The starting design was a 123-residue nanobody (VHH) modelled against a DUF7054 domain-containing protein from the NPAAA clade, where it lay across a strand and a neighbouring helix. All structures and binding effects described here were computed, not measured.

Target: MGGTVSTPQTDKFPLDTTESNDSLLRPSKLLLNVSIENTLGAIQVLMLPEDTVGQLVKVALMTYDKEKRRPLLKDTDPNRYQLHYSPFTLESLKVSEKLKNLGSRNFFLCSKPSSI

Starting nanobody: QLQLVESGGGLVQAGGSLRLSCTASGFASAMGWFRQGPGKEREFVASINWIIDTTYYADSVKGRFTISRDNAKNTLYLQMNSLKSEDTAVYYCAATKIVISRGGLEEDLVDYWGKGTRVTVSS

The predicted pose of the binder on its target:
């Protein structure tokens, strides 16, 4: 495929930031976006790289509840939810997994399937 | 754009008390107070992380100052007791909309500042 795919900035990320190795860009903190099933708008959360998926789920649900966002969630118990990379992925992320290991800044939060 | 409106500053005798208020025009994930005394750099006083319901105090004010919030009014309070001349400063309300998973409001995370309210503690 010689199709001159000089798509200019598909990696959009690297980015002309010259600070990738500075303390501002070091992974001391992660700014993540969590979208909740059947709701609008992502929740932005500043997390530590050593934080877990379970901690992210808890913070996202608490934030949604305290902001009084609409529609109201039926339940805010973190144990009733699971986190995915997107609405289109089948597998949920492990609760104990560290955020630094995930390689994404965008996540999708949904109710766990009923076992019955 | 979040707006912060402070009140409650004034002149008070050493050993006295004063309560500062700060009303936010909308939701903030964390709020706090910083102060700048004459000839000094601005320093942290106290903060509350509204998401995880925790409070934080500088060592110099622990036991004397209490931070609290009225969620219905989006209003932050600082009750200052046993005031000392060293507490003389301009007190600034500070806030962020960034959700902080752990810890309190640090100066580098502040997105919004109030205009400040002056507290003078006379001996």
């Amino acid at each position: 495929m010689g199709g001159t795919v000089s798509t200019p900035q598909t990696d959009k990320f690297p980015l002309d930031t010259t600070e990738s190795n500075d303390s501002l860009l070091r992974p001391s903190k992660l700014l993540l976006n969590v979208s909740i099933e059947n709701t609008l708008g992502a929740i932005q959360v500043l997390m530590l790289p050593e934080d877990t998926v379970g901690q992210l789920v808890k913070v996202a649900l608490m934030t949604y509840d305290k902001e009084k966002r609409r529609p109201l969630l039926k339940d805010t118990d973190p144990n009733r939810y699971q986190l995915h990379y997107s609405p289109f992925t089948l597998e949920s992320l492990k609760v104990s997994e560290k955020l630094k290991n995930l390689g994404s800044r965008n996540f999708f939060l949904c109710s766990k399937p009923s076992s019955i | 754009q979040l707006q912060l409106v402070e009140s409650g500053g004034g002149l008070v005798q050493a050993g006295g008390s004063l309560r500062l208020s700060c009303t936010a025009s909308g939701f903030a994930s964390a709020m706090g107070w910083f102060r700048q005394g004459p000839g000094k750099e601005r320093e942290f006083v106290a903060s509350i992380n509204w998401i995880i319901d925790t409070t934080y105090y500088a060592d110099s004010v622990k036991g004397r100052f209490t931070i609290s919030r009225d969620n219905a009014k989006n209003t932050l309070y600082l009750q200052m007791n046993s005031l000392k001349s060293e507490d003389t400063a301009v007190y600034y309300c500070a806030a962020t909309k960034i959700v902080i998973s752990r810890g309190g409001l640090e100066e580098d995370l502040v997105d919004y500042w109030g205009k400040g309210t002056r507290v003078t503690v006379s001996s």

Numbering is sequential along each chain and follows no antibody scheme. The binder's Val99 and Ser101 made backbone hydrogen bonds to Leu46 on the target strand, while its Phe27, Trp50, Ile51 and Asp53 met the helix between target Met62 and Glu67. Binder Arg102 formed a salt bridge with Asp51 in a target loop.

## Variant 1: I51E

The binder's Ile51, which rested against Met62 and Thr63 of the target helix, became glutamate. Predicted binding was much weaker, and no reliable pose emerged. A carboxylate probably paid too much to shed its water against this largely nonpolar patch.

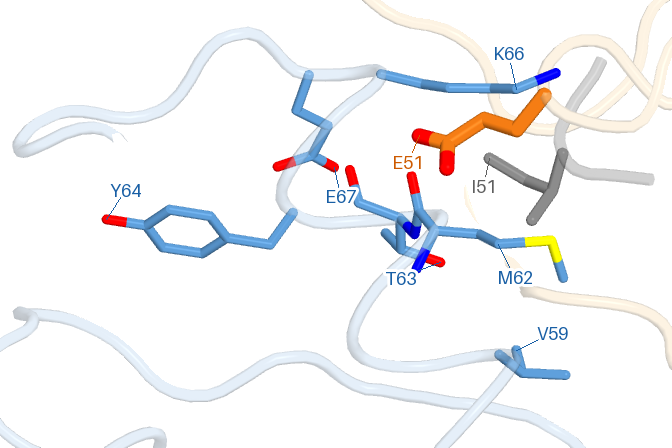
I51E laid onto the parent's pose, with the old side chain gray, the new one orange, and target residues including Met62 and Thr63 blue. Dashes in these pictures mark polar contacts in a single prediction; the description keeps to bonds found in a majority of the models.

## Variant 2: I51D+S101W

Ile51 was replaced again, along with binder Ser101, which hydrogen-bonded to target Leu46 and Asp51 and touched Met47. The variant was a poorer predicted binder than the parent sequence and could not be placed with confidence. Charge against the helix or bulk against the strand could each have been responsible.

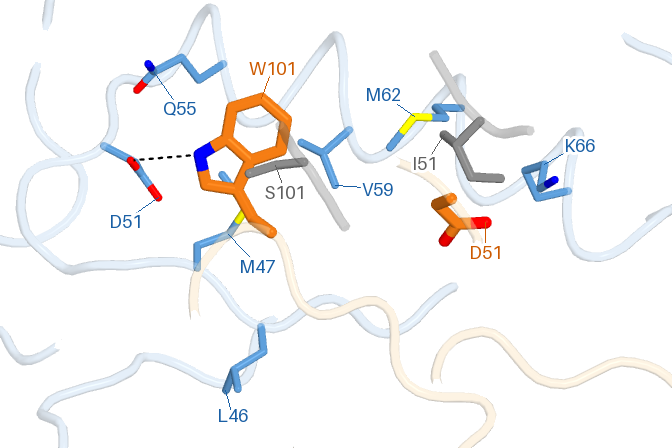
I51D+S101W with target residues including Leu46, Met47, Asp51 and Met62.

## Variant 3: L109Q

Glutamine replaced binder Leu109, which leaned on target Leu46. Predicted binding was essentially unchanged, and the parent sequence was kept. Gln109 only grazed target Lys29 and Leu46, while binder Ile51 and Ile52 picked up contacts with target Lys66 and Met62, respectively. Either the leucine contributed little or those gains offset its loss.

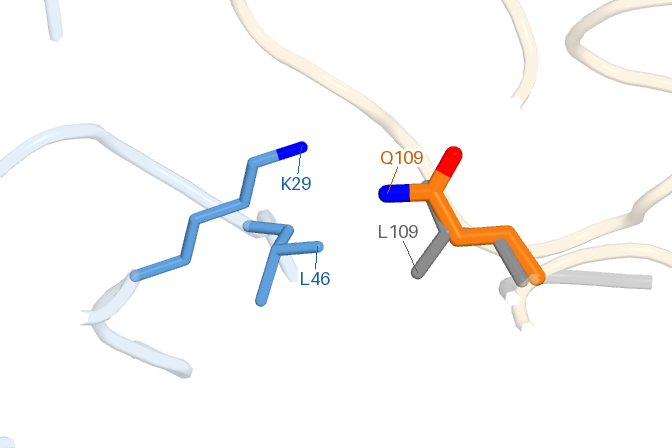
L109Q beside target Lys29 and Leu46.

## Variant 4: W50N+I51L

Binder Trp50 had made a backbone hydrogen bond to target Lys66, and Ile51 had covered target Met62 and Thr63. Together the substitutions were expected to help, and both entered the parent sequence. Asn50 kept the backbone bond, which evidently did not require an indole ring. Leu51 contacted target Val59 and Met62 and added its own backbone bond to Lys66. A better fit against the helix was plausible, though neither substitution could be credited alone.

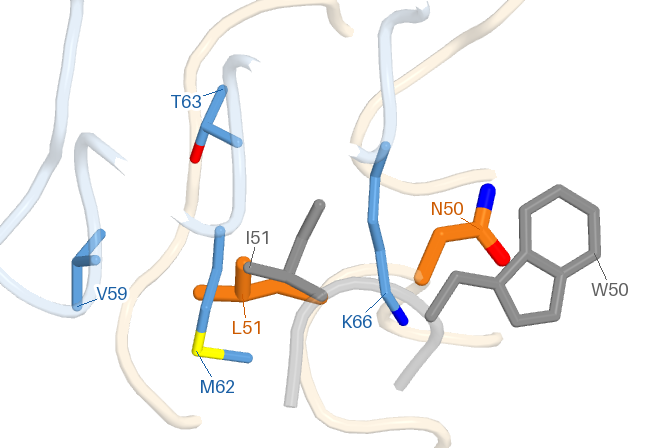
W50N+I51L with target Val59, Met62, Thr63 and Lys66.

## Variant 5: D53T+R102G

Binder Asp53 formed a salt bridge with target Lys66, while binder Arg102 paired with target Asp51 and lay against Leu48. Replacing both gave a far poorer predicted binder, with no dependable pose. Losing two charge pairs was the likely cause, and glycine may also have loosened the loop.

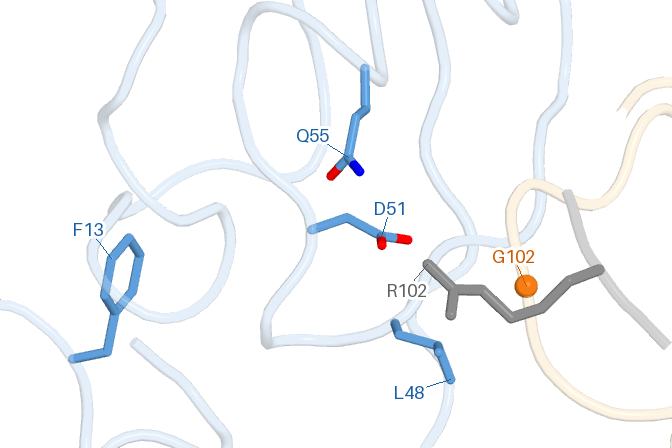
R102G with target Phe13, Leu48, Asp51 and Gln55.

## Variant 6: V99Y

Tyrosine replaced binder Val99, whose backbone now paired with target Gln44 and Leu46 and whose side chain sat against Val45 and Thr63. In the prediction, this variant scored far below the parent sequence. No convincing complex was found, suggesting that the ring was too large for the space between strand and helix.

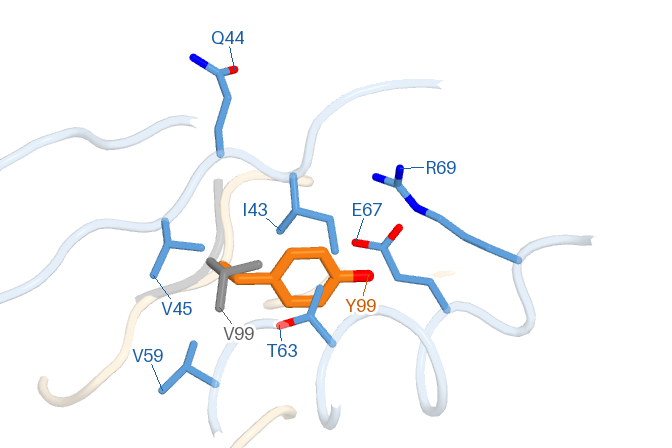
V99Y laid onto the parent's pose, near target Gln44, Val45 and Thr63.

## Variant 7: V99T

The same valine, lodged against target Val45 and Thr63, became threonine. Predicted binding was stronger, and V99T was carried forward. Thr99 preserved the backbone pairing and both packing contacts while adding a hydrogen bond to target Thr63. The pose shifted, and binder Leu51 lost its backbone bond to target Lys66. Threonine has nearly the shape of valine with a hydroxyl in place of one methyl, so it probably gained a polar partner without needing more room.

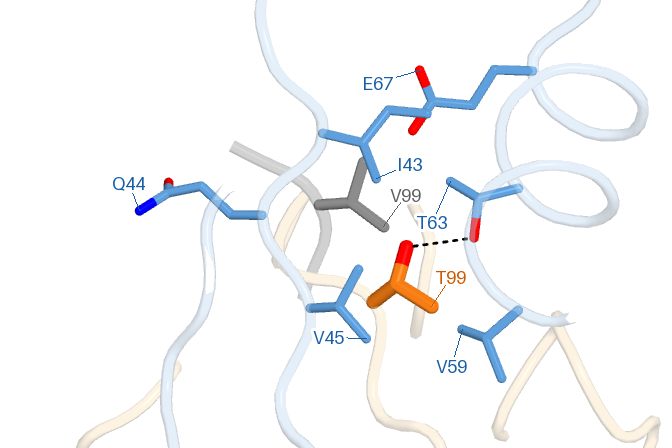
V99T with target residues including Gln44, Val45 and Thr63.

## Variant 8: L51E+G103P

Binder Leu51 touched target Met62 at this stage, whereas Gly103 had no consistent partner. The pair was expected to hurt badly, and the pose became uncertain. Glutamate at position 51 had already been costly alone and may have been sufficient here, leaving the effect of proline unknown.

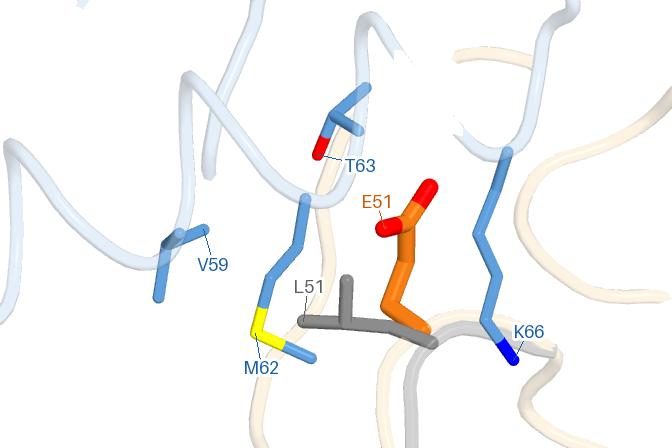
L51E laid onto the parent's pose, with target Val59, Met62, Thr63 and Lys66.

## Variant 9: F27D+T99L

Binder Phe27 lay over target Lys66 and Glu67, and Thr99 linked the target strand to Thr63 on the helix. Predicted binding fell far below that of the parent sequence, with no trustworthy placement. Aspartate may have been repelled by target Glu67, while leucine removed the hydroxyl and added bulk. Their contributions could not be separated.

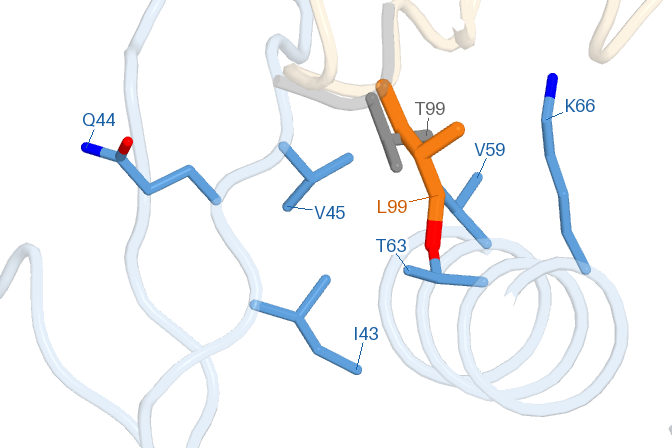
T99L among target residues including Val45, Val59 and Thr63.

## Variant 10: F27Y+T99I

Here binder Phe27, on target Lys66 and Glu67, gained a hydroxyl, and Thr99, hydrogen-bonded to target Thr63, lost one. The result was a much poorer predicted binder without a settled pose. Isoleucine retained threonine's branching but may have crowded the site, although a cost from the tyrosine could not be excluded.

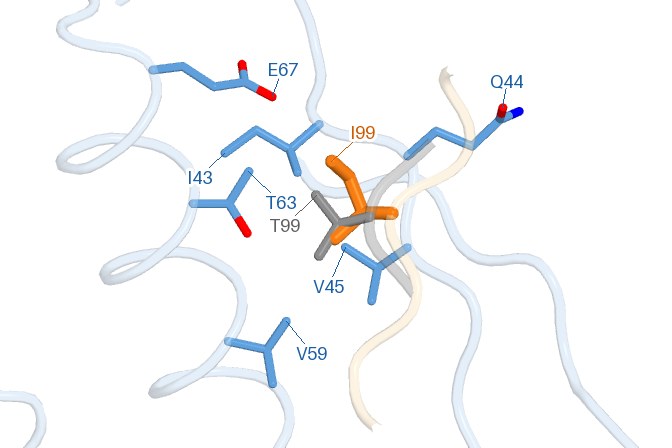
T99I with target residues including Val45, Thr63 and Glu67.

## Variant 11: G103K+E106F

Binder Gly103 made no lasting contact, while Glu106 formed a salt bridge with target Lys29. These substitutions were expected to hurt severely, and the binder could not be reliably positioned. Removing an acid and adding a lysine near a positive target residue was plausibly unfavorable, and the loop may also have needed glycine's flexibility.

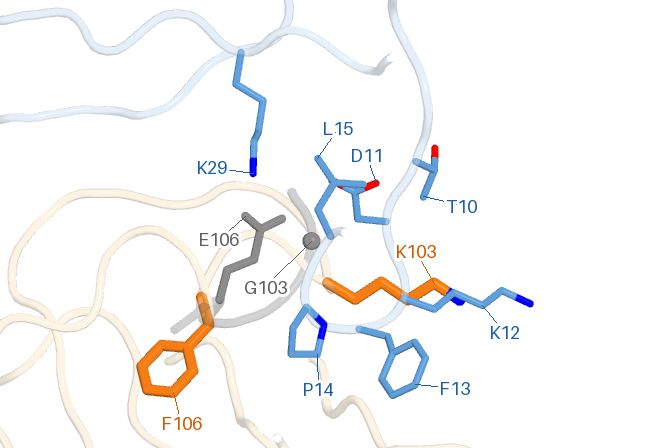
G103K+E106F laid onto the parent's pose, with target Thr10 through Leu15 and Lys29.

## Variant 12: L51I+D108E

Binder Leu51, which touched only target Met62, returned to isoleucine, and Asp108, with no stable contact, became glutamate. This was a better predicted binder and became the parent sequence. In a shifted pose, Ile51 reached target Met62, Thr63 and Lys66, while binder Thr99 stopped packing against Thr63 but kept the hydrogen bond. Glu108 still had no regular partner. Broader coverage of the helix could explain the gain, but an indirect effect of D108E remained possible.

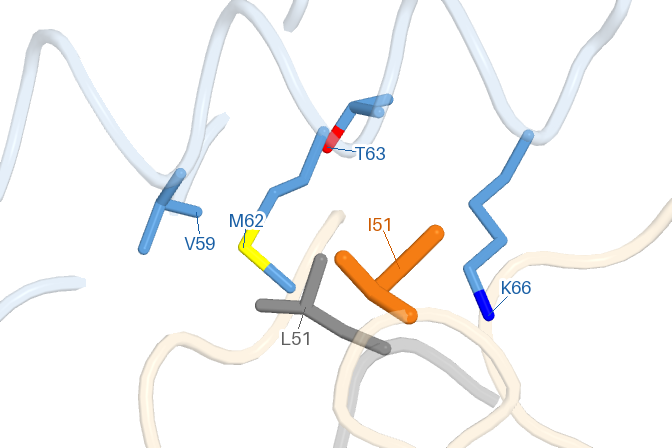
L51I with target Val59, Met62, Thr63 and Lys66.

## Variant 13: I52P+S101T

Binder Ile52 had no persistent contact, while Ser101 made two hydrogen bonds to the backbone of target Leu46 and touched Met47. Predicted binding was weaker. Thr101 gave up those interactions and met target Val59 instead. Binder Asn50 gained packing against target Lys66 as Phe27 lost it, and binder Leu109 left target Leu46. The extra methyl may have disrupted strand pairing, or proline may have reshaped the helix-facing loop.

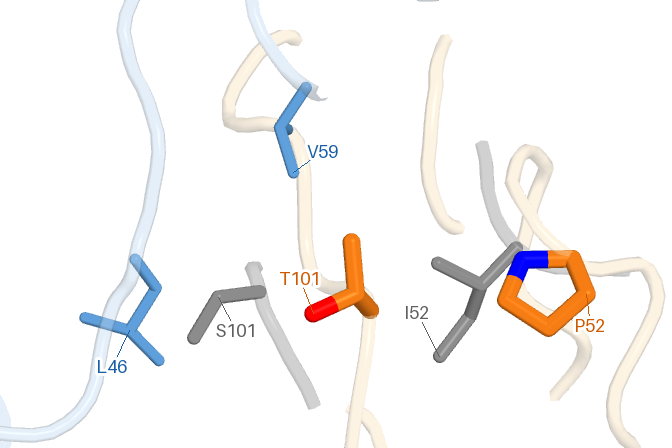
I52P+S101T with target Leu46 and Val59, the parent binder laid onto the new pose.

## Variant 14: T99I+E106D

Binder Thr99 hydrogen-bonded to target Thr63, and binder Glu106 paired with target Lys29. The modelled variant scored far below the parent sequence. Asp106 kept the salt bridge, but Ile99, though in contact with target Gln44, Val45 and Thr63, lost the hydrogen bonds to Gln44 and Thr63. Binder Ile98 also left target Leu31, and new contacts from binder Ile52 and Ser101 did not compensate. The pattern pointed toward T99I without isolating it.

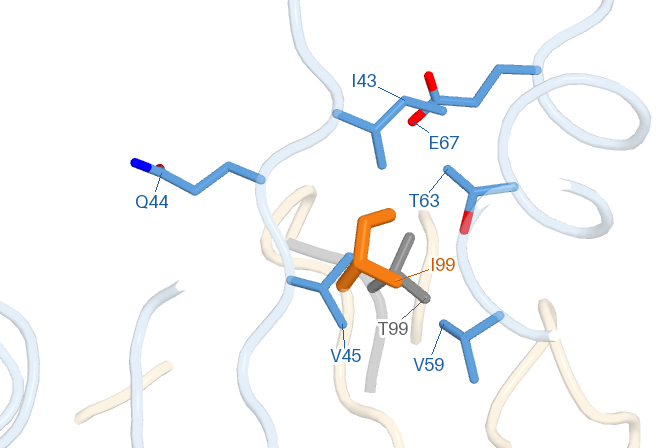
T99I with target residues including Gln44, Val45 and Thr63.

## Variant 15: I51K+I100W

Binder Ile51 was seated against target Met62, Thr63 and Lys66, while Ile100 only brushed target Leu46. Predicted binding was much weaker, and no clear pose remained. Lysine probably suited neither the nonpolar patch nor the nearby target Lys66, and tryptophan may have added crowding along the strand.

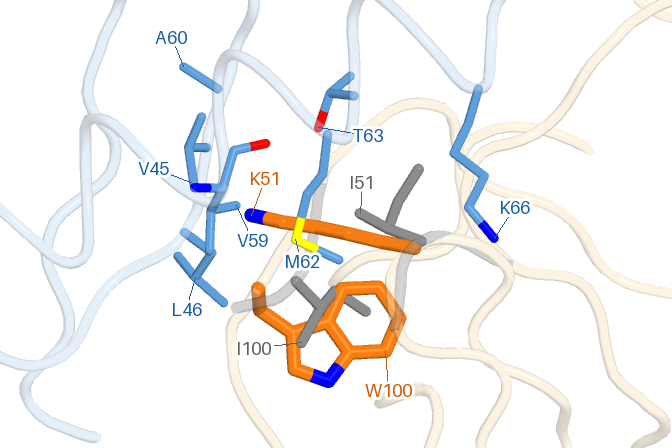
I51K+I100W laid onto the parent's pose, near target Leu46, Met62, Thr63 and Lys66.

## Variant 16: T99Y

Tyrosine replaced binder Thr99, which bonded to target Gln44, Leu46 and Thr63 and touched Val45. It produced a far poorer predicted binder. The pose moved, and Tyr99 lay against target Met47 and Val59, retaining only the Leu46 bond. Binder Ser101 also lost one of its bonds to that leucine. Accommodating the ring apparently disturbed the strand pairing.

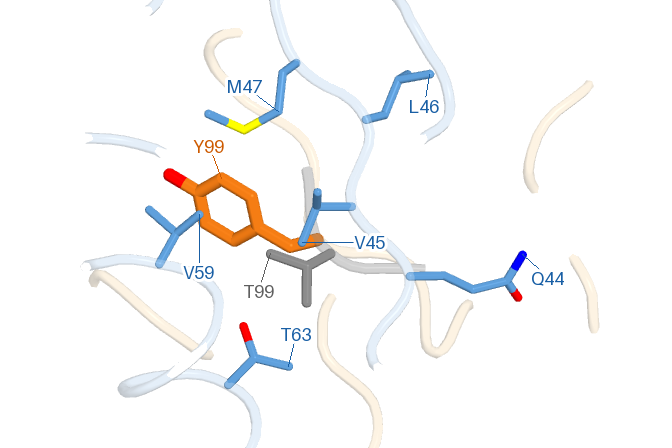
T99Y near target Leu46, Met47 and Val59, the parent binder laid onto the new pose.

## Variant 17: S101R+E106D

Binder Ser101 held the backbone of target Leu46, and Glu106 bridged to target Lys29. This combination was expected to hurt greatly and yielded no credible pose. Since Asp106 had kept its salt bridge in variant 14, the likelier problem was a long arginine in serine's close-fitting site.

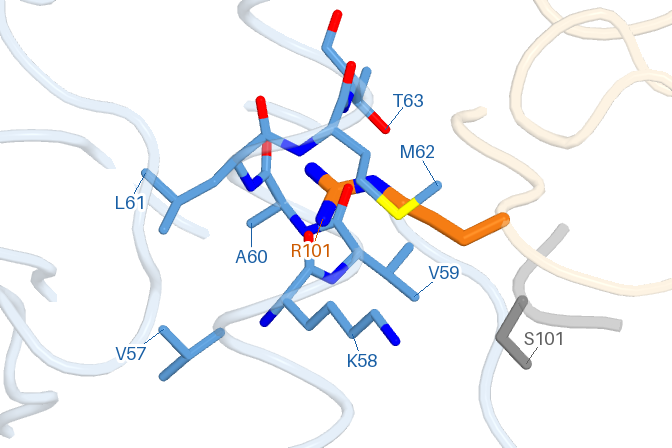
S101R laid onto the parent's pose, with target Val57 through Thr63.

## Variant 18: T99R

Binder Thr99, between target Val45 and Thr63, became arginine. Predicted binding was weaker, though by less than with tyrosine. In a shifted pose, Arg99 touched target Ile43, Val45 and Thr63, bonded to the Gln44 and Leu46 backbones, and formed a salt bridge with Glu67, but also approached the positive Arg69. Among other changes, binder Glu108 paired with target Arg26, and binder Ser101 traded one bond to target Leu46 for one to Asp51. The new charge pairs may have partly offset the bulk, repulsion and lost hydroxyl.

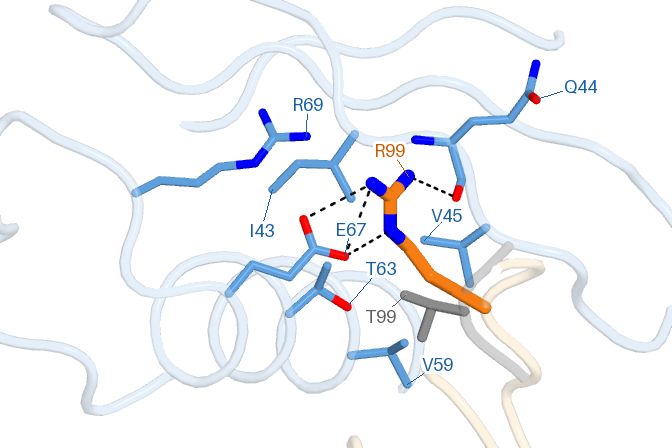
T99R with target residues including Ile43, Thr63, Glu67 and Arg69.

## Variant 19: T99Q

Glutamine took the place of binder Thr99, which paired with the target strand and hydrogen-bonded to Thr63. The variant was a much poorer predicted binder, with no well-defined pose. Polarity alone seemed insufficient, probably because glutamine carries its polar group too far from the backbone.

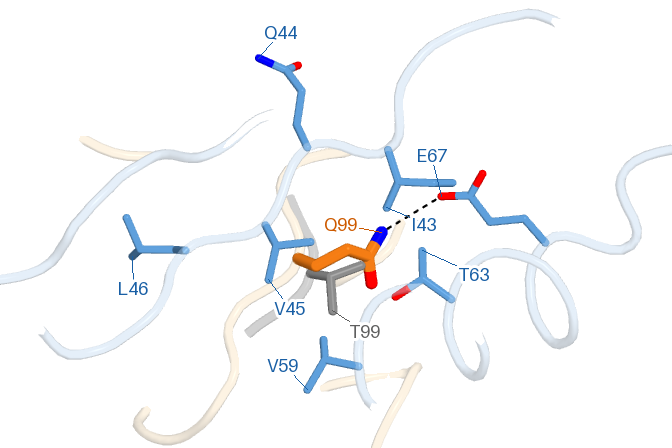
T99Q with target residues including Gln44, Val45, Leu46 and Thr63.

## The resulting design and what the target favored

The best design was variant 12: QLQLVESGGGLVQAGGSLRLSCTASGFASAMGWFRQGPGKEREFVASINNIIDTTYYADSVKGRFTISRDNAKNTLYLQMNSLKSEDTAVYYCAATKITISRGGLEEELVDYWGKGTRVTVSS

It carried W50N+V99T+D108E, with position 51 back at isoleucine. Its interface was confidently modelled, and predicted binding was much stronger than at the start.

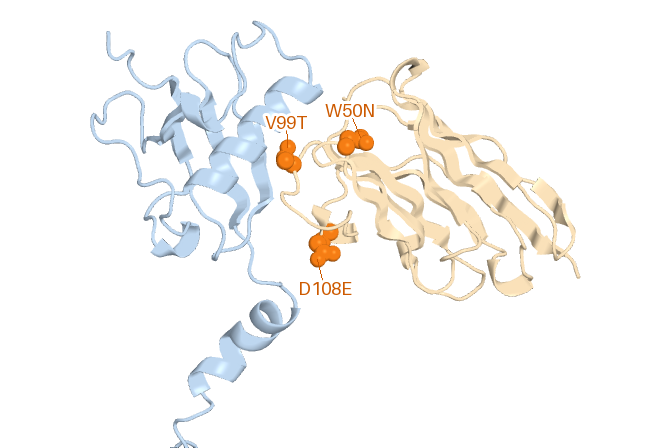
The final complex, with the target pale blue, the binder pale orange and side chains that differ from the start as orange spheres.

The predictions favored a binder that paired its backbone with target Gln44 and Leu46 through small residues at positions 99 and 101. Threonine was best at 99, where it could also hydrogen-bond to target Thr63. Valine came next, and every variant with a larger residue there lost ground. Serine appeared to suit 101, although its replacements were tested only in pairs.

Against the helix, the predictions favored isoleucine or leucine at binder position 51, with Phe27 retained over target Lys66 and Glu67. Around this core, binder Asp53, Arg102 and Glu106 complemented target Lys66, Asp51 and Lys29, respectively, while position 109 tolerated glutamine and position 50 did not need tryptophan. The changes to avoid, on this computed evidence, were bulk at 99, charge at 51 and, less certainly, enlarging Ser101 or removing the surrounding salt bridges.